The starting design is a 124-residue nanobody, modelled against a largely helical surface of a DUF1492 domain-containing protein from Peptoniphilus.

Target: MTKKEFREIIYLDHLINSKLRLLDNLKSSRLQVKGMQLKSDVVQVSKQGNKQEDLIIRILDLEKEITKDIDKLIREKKKAKTIIDKLDGPYKVIMSMRYLECMKWEEIAYRLDYSIQAVYKIHGQALKRVE

Starting design: QVQLQESGGGLVQAGGSLRLSCAASGRTDRIIRMGWFRQAPGKEREFVATVLWIGGSTVYADFVKGRFTLSRDNAKNMVYLQMNSLKPEDTAVYYCGAILRHERGAISEGGYYWGQGTQVTVSS

Backbone model:
């Protein structure tokens, strides 16, 4: 795997997290529209009914996207794990923390009691060993 | 972390039915996806059915062909697998699996957390 392919794991994880937040927001908006429909007269009901149908379609489409993205991320992490498992010592540890756990650089440095510059250096060397 | 406890497996004749249950405990507030996989001896664990916890949408493996139905009870943190028209080929250990949201990301390390499994044996 290339450096770009490893970075795509991190981007996909962030994308899934963002879509999960969006899904939660859309579900909250659907509940708000439903509450309005309970309070509305006949004229407003037809207009609110169209909004509810639109939200349902968007929620279902987003759920399909999230499902596919999760499956892709699991596949990419399995590929990465096979490669990372061939590394030893701090190379394996840092690559596992970064790409399998999707851990931020600052947290990796904190947990290993390394400077962030040392983490970046070890990471750079690990990438050369797997490319 | 989450603990998953399967139940409802057993021996059944071909054409019969079983209902599997899985109870989740621990960090159940983090569950984003939960469902069922199965593993026959000497084979890799294969997907059966999952549900996206927030939205409730379900996905089934092609071999299910409408014979199995996944349902859930959010209040109890339970998923169920109703298995109908069982075939000898369905004989396997059935594992409940859950994907948890990482505190800082979408998916925790390793993907799925697994239960201990429950044996389903379908006799001809």
């Amino acid at each position: 795997m290339t450096k770009k392919e490893f970075r795509e794991i991190i981007y996909l994880d962030h994308l899934i997290n963002s879509k999960l937040r969006l899904l939660d927001n859309l579900k909250s908006s659907r509940l708000q529209v439903k509450g309005m429909q309970l309070k509305s007269d006949v004229v407003q009901v037809s207009k609110q009914g169209n909004k509810q149908e639109d939200l349902i379609i968007r929620i279902l489409d987003l759920e399909k996207e999230i499902t596919k993205d999760i499956d892709k991320l699991i596949r990419e992490k399995k590929k990465a794990k096979t490669i990372i498992d061939k590394l030893d010592g701090p190379y394996k540890v840092i690559m596992s923390m970064r790409y399998l756990e999707c851990m931020k650089w600052e947290e990796i440095a904190y947990r290993l009691d390394y400077s962030i510059q040392a983490v970046y250096k070890i990471h750079g060397q690990a990438l050369k060993r797997v490319e | 972390q989450v603990q998953l406890q399967e139940s409802g497996g057993g021996l059944v004749q071909a054409g019969g039915s079983l209902r599997l249950s899985c109870a989740a405990s621990g960090r159940t507030d983090r569950i984003i996806r939960m469902g069922w996989f199965r593993q026959a001896p000497g084979k890799e664990r294969e997907f059966v059915a999952t549900v996206l916890w927030i939205g409730g949408s379900t996905v089934y493996a092609d071999f299910v062909k409408g014979r199995f139905t996944l349902s859930r009870d959010n209040a109890k943190n339970m998923v169920y697998l109703q298995m109908n028209s069982l075939k000898p080929e369905d004989t396997a250990v059935y594992y409940c699996g859950a994907i948890l949201r990482h505190e800082r990301g979408a998916i925790s390390e390793g993907g799925y957390y697994w239960g201990q499994g429950t044996q389903v044996t379908v006799s001809s």

The binder's CDR1 sits against target L20, I70 and D71, while CDR2 meets L23, K27, E63 and I66. CDR3 reaches from target D13 and N17 across to K77 and E101. Numbering is sequential along each chain, with no antibody scheme. Every structure and outcome here is a computer prediction, untested at the bench.

Q: Binder R101 in CDR3 hydrogen-bonds to target N17 and rests on L20, near the like-charged R21. Would you expect R101G to push affinity up or down?

A: Down, and sharply, in the prediction. The variant has no reliable pose, so its contacts can't be read. Arginine's interactions probably outweigh any repulsion, and glycine may also loosen the loop. R101 stays.

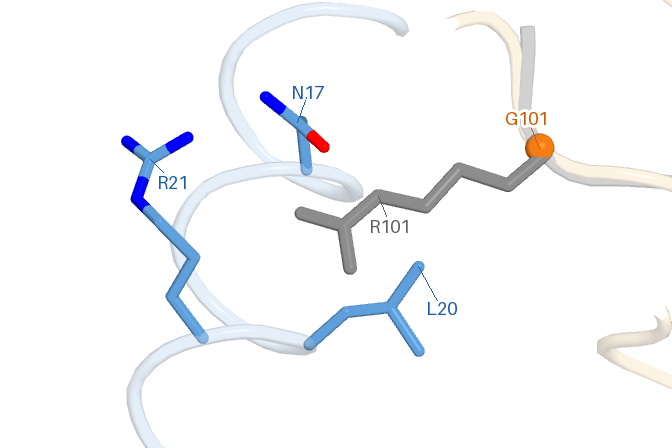
R101G laid onto the earlier pose near target N17, L20 and R21, with the old side chain gray, the new residue orange and target residues blue. Each close-up shows one of several predicted models, with close polar atoms joined by dashes; the description keeps to bonds found in a majority of the models.

Q: Binder E109 in CDR3 lies against another negative residue, target E101. Does E109P strengthen the predicted hold?

A: Yes, modelled binding strengthens, and E109P enters the working design. Proline touches target L100 and E101. Elsewhere, binder I99 reaches target I74, binder G105 hydrogen-bonds to target N17, and binder A106 trades target D13 and I16 for E101. Removing the repulsion and stiffening the loop may both help.

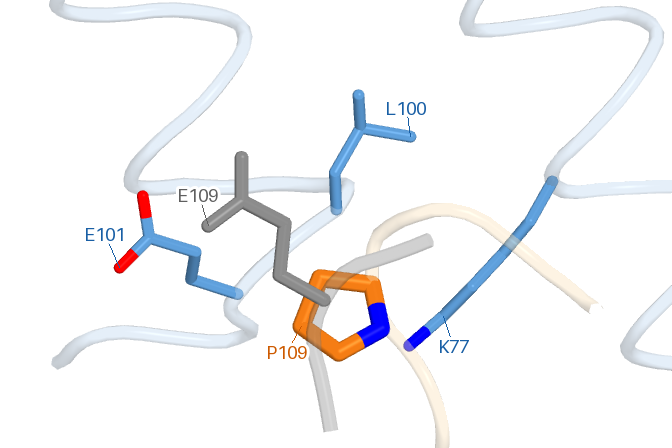
E109P beside target K77, L100 and E101.

Q: Binder I54 in CDR2 touches target L23 and makes a backbone hydrogen bond to K27. Might I54S be expected to bind more poorly?

A: Yes, poorer binding is expected, so I54 stays. Serine keeps the backbone bond but leaves L23, and several CDR3 contacts shift. A small polar side chain probably can't cover that leucine as isoleucine does.

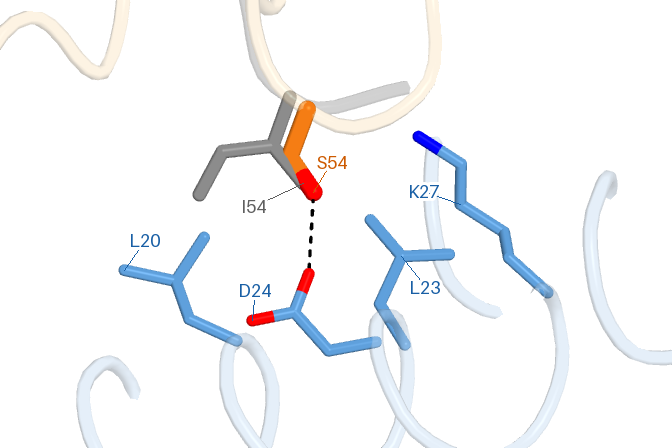
I54S beside target L20, L23, D24 and K27.

Q: Binder I107 in CDR3 nestles among target D13, I16 and L73, with backbone hydrogen bonds to D13 and K77. Quick question: does I107F improve predicted binding?

A: No, it is predicted to bind far worse, and we keep I107. Phenylalanine retains only the L73 contact, losing both backbone bonds. The ring may be too bulky to let the loop settle close to the target.

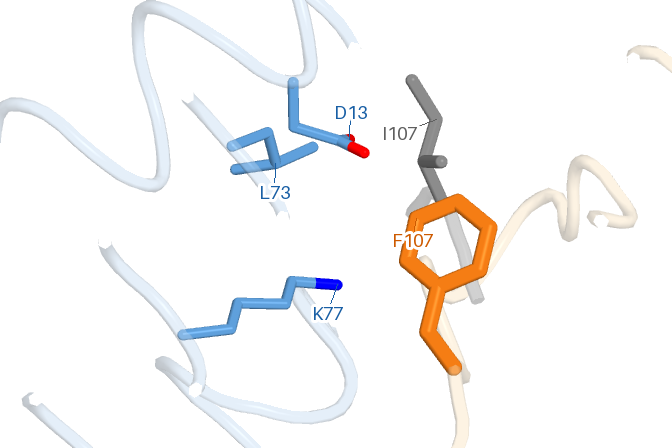
I107F near target D13, L73 and K77, with the old binder laid onto the new pose.

Q: Binder G110 in CDR3 has no consistent contact with the target. Does G110Y cost us any predicted binding?

A: No, predicted binding improves, and G110Y joins the working design. Tyrosine lies against target K81 and L100 and hydrogen-bonds to E101, while binder I107 picks up target N17. A broad ring with a polar tip seems well suited to this partly greasy, partly charged patch.

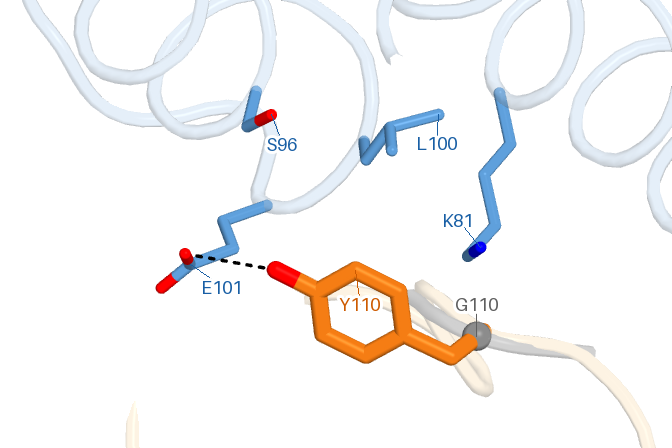
G110Y beside target K81, S96, L100 and E101.

Q: Binder I99 in CDR3 rests on target I70 and I74. Is I99T a predicted upgrade over the working design?

A: No, it's a large downgrade in computed binding, so I99 remains. Threonine only grazes the two isoleucines, and binder Y110 loses its hydrogen bond to target E101. This hydrophobic patch probably needs the longer, nonpolar side chain.

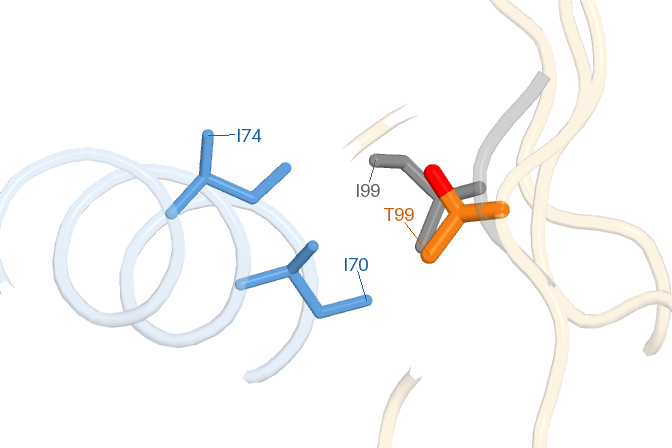
I99T beside target I70 and I74.

Q: Binder P109 sits against target L100 and E101. What's your guess: does P109M move predicted affinity up or down?

A: Down by a long way in the model, and proline stays. Methionine touches the same pair, but binder Y110 loses target L100 and its bond to E101, and binder I99 leaves target I70. Proline may matter for how it positions the rest of the loop.

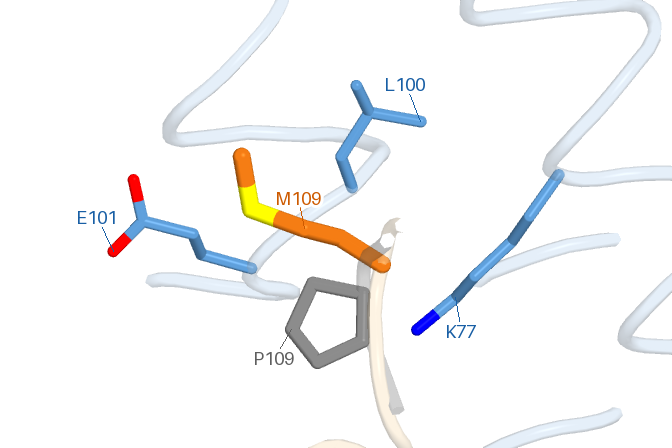
P109M beside target K77, L100 and E101.

Q: Binder L52 in CDR2 fits against target E63 and I66. Does L52Y tighten the modelled grip?

A: No, predicted binding gets much weaker, and L52 is retained. With no trustworthy pose for the variant, there are no new contacts to explain why. One possibility is that tyrosine is too large for the space beside this helix.

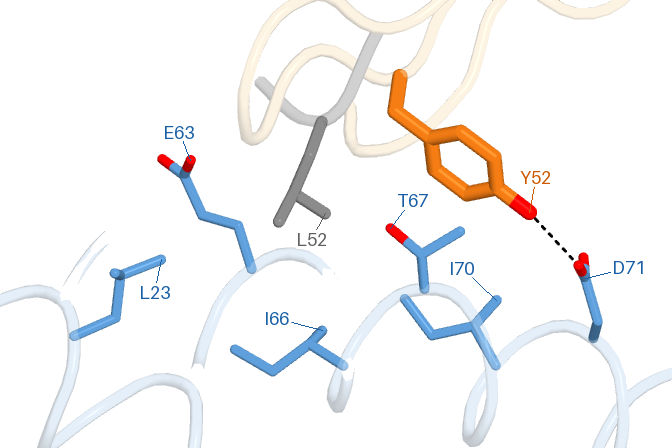
L52Y with target residues including E63, I66, T67 and I70.

Q: Binder V59 in CDR2 just brushes target T67. Should we expect V59T to bind more poorly?

A: No, predicted binding is similar, and the working design keeps valine. Threonine brushes T67 too, though binder S57 loses its hydrogen bond to target E63. Swapping similarly shaped side chains probably matters little at this edge of the interface.

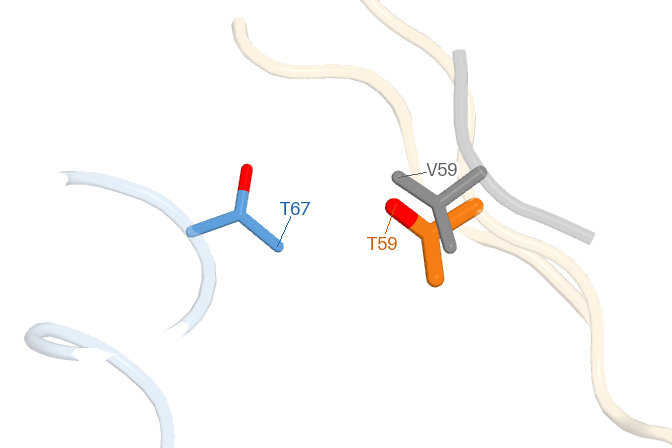
V59T beside target T67.

Q: This round returns to binder P109, against target L100 and E101. A quick one: does P109L make for better predicted binding?

A: No, it is predicted to bind worse, so it is dropped. Leucine touches only E101. Binder I99 again leaves target I70, and binder Y110 loses its hydrogen bond. Hydrophobicity alone apparently can't replace proline's constraint on the backbone.

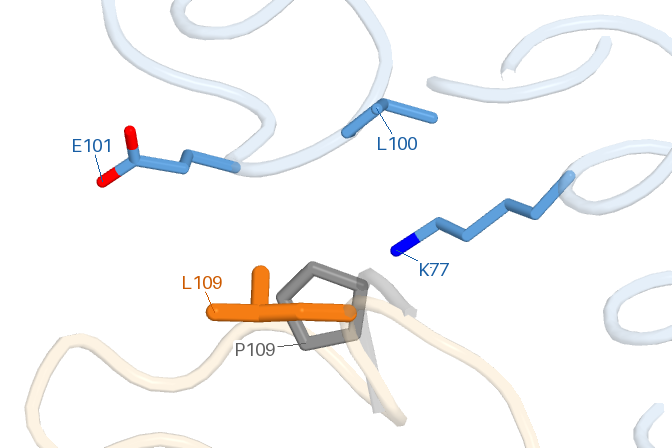
P109L beside target K77, L100 and E101.

Q: Binder R33 in CDR1 forms a salt bridge with target D71, hydrogen-bonds to the T67 backbone and leans on I70. Does R33L cost anything in modelled binding?

A: No real cost: predicted binding holds, but without a gain R33 stays. Leucine keeps only the I70 contact. Meanwhile, binder Y112 gains target I74 and binder I54 loses target L20. Arginine's polar links may add little because water competes for them, or the new packing may compensate.

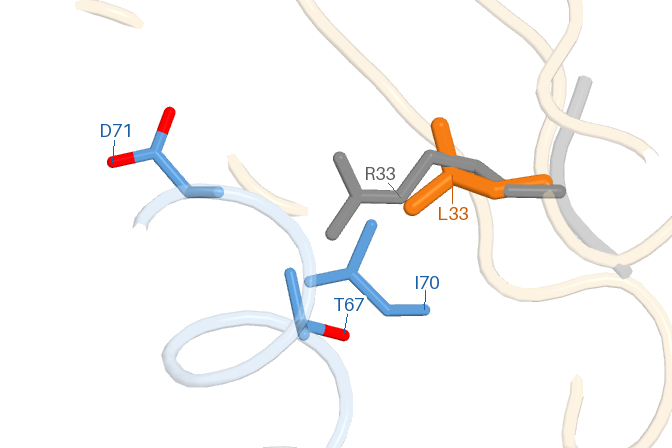
R33L beside target T67, I70 and D71.

Q: Binder P109 still contacts target L100 and E101. Is P109F an expected upgrade over the working design?

A: No, it's a steep downgrade in predicted binding, and we discard it. Phenylalanine touches target K77, K81 and L100 but leaves E101. Binder I107 stops packing against target D13, and binder R33 loses target T67 and I70. The large ring may nudge the binder out of position.

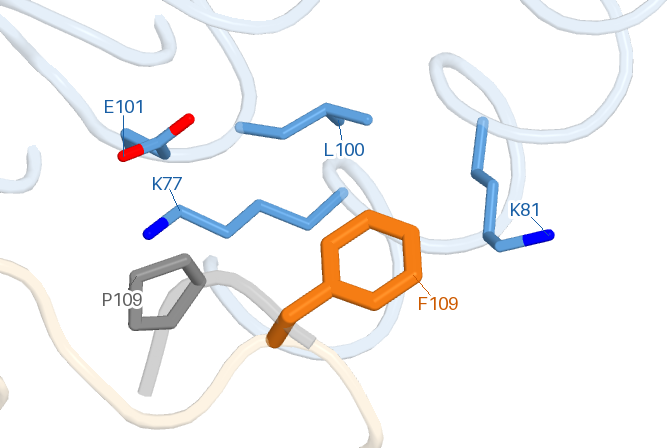
P109F beside target K77, K81, L100 and E101.

Q: Binder G111 in CDR3 only skims target I74. Which way do you think G111A sends predicted affinity?

A: Down, with a large predicted loss, so glycine stays. Alanine makes fuller contact with I74, yet binder R33 and I99 both lose target I70, and R33's bond to target T67 goes too. Even one methyl group may act as a wedge here.

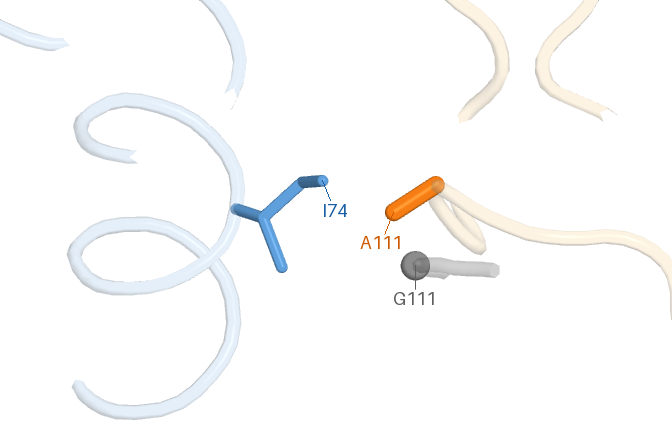
G111A beside target I74.

Q: Starting again from binder G111 and its faint contact with target I74, does G111V strengthen the predicted hold?

A: No, computed binding is far weaker, and the mutation is set aside. No dependable pose emerges. Together with alanine, this suggests that the position lacks room for a side chain or needs a backbone shape that glycine adopts easily.

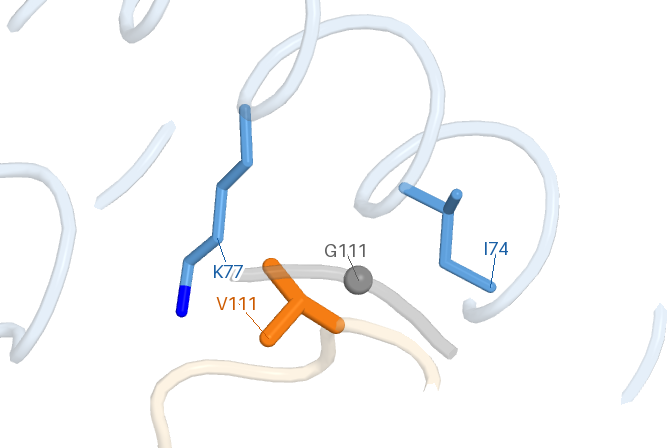
G111V with target I74 and K77.

Q: Binder G56 in CDR2 makes glancing contact with target E63. Might G56K be expected to weaken binding?

A: No, predicted binding is about the same, and G56 is kept. Binder K56 and S57 each gain a backbone hydrogen bond to target E63, but the lysine sits near the target's positive R30, and binder I107 loses target N17. The gains and losses may cancel.

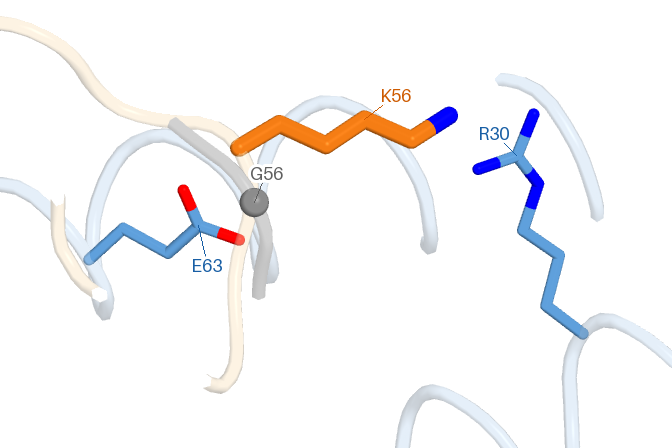
G56K beside target R30 and E63.

Q: Binder Y110 covers target K81 and L100 and hydrogen-bonds to E101. Briefly, does Y110S improve predicted binding?

A: No, modelled binding is worse, and tyrosine stays. Serine makes no lasting contact, and binder I107 loses target N17, although binder R104 gains target M103. Serine has a hydroxyl too, but presumably lacks tyrosine's reach and surface.

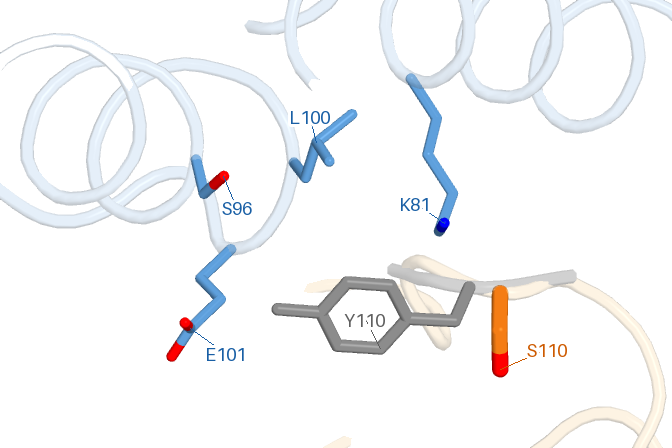
Y110S beside target K81, S96, L100 and E101.

The best design across these rounds carries E109P and G110Y, and it is predicted to bind far better than the start, with a confidently modelled interface.

Final design: QVQLQESGGGLVQAGGSLRLSCAASGRTDRIIRMGWFRQAPGKEREFVATVLWIGGSTVYADFVKGRFTLSRDNAKNMVYLQMNSLKPEDTAVYYCGAILRHERGAISPYGYYWGQGTQVTVSS

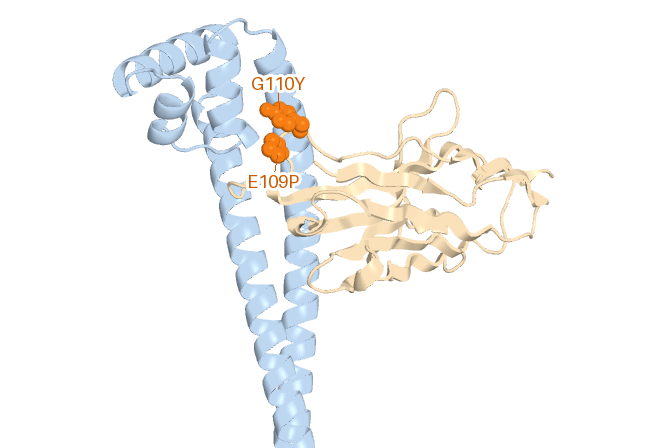
The final complex, with the target pale blue, the binder pale orange and the E109P and G110Y side chains as orange spheres.

So what does this target want? The predictions favor a closely fitted CDR3. Isoleucine suits binder position 99, against target I70 and I74, and position 107, against target I16 and L73 with backbone bonds to D13 and K77. They also favor arginine at binder 101 to reach target N17, a compact proline at 109 beside target L100 and E101, tyrosine at 110 to span target K81, L100 and E101, and glycine at 111.

In CDR2, they favor medium-sized hydrophobic side chains, with binder L52 on target I66 and binder I54 on target L23. Binder positions 33, 56 and 59 each tolerate the one substitution tried, without a predicted gain.

The predictions argue against trimming binder 54, 99, 101 or 110 to a small residue, putting aromatic rings at 52, 107 or 109, or adding a side chain at 111. At 109, they also disfavor flexible hydrophobic residues and a negative charge facing target E101.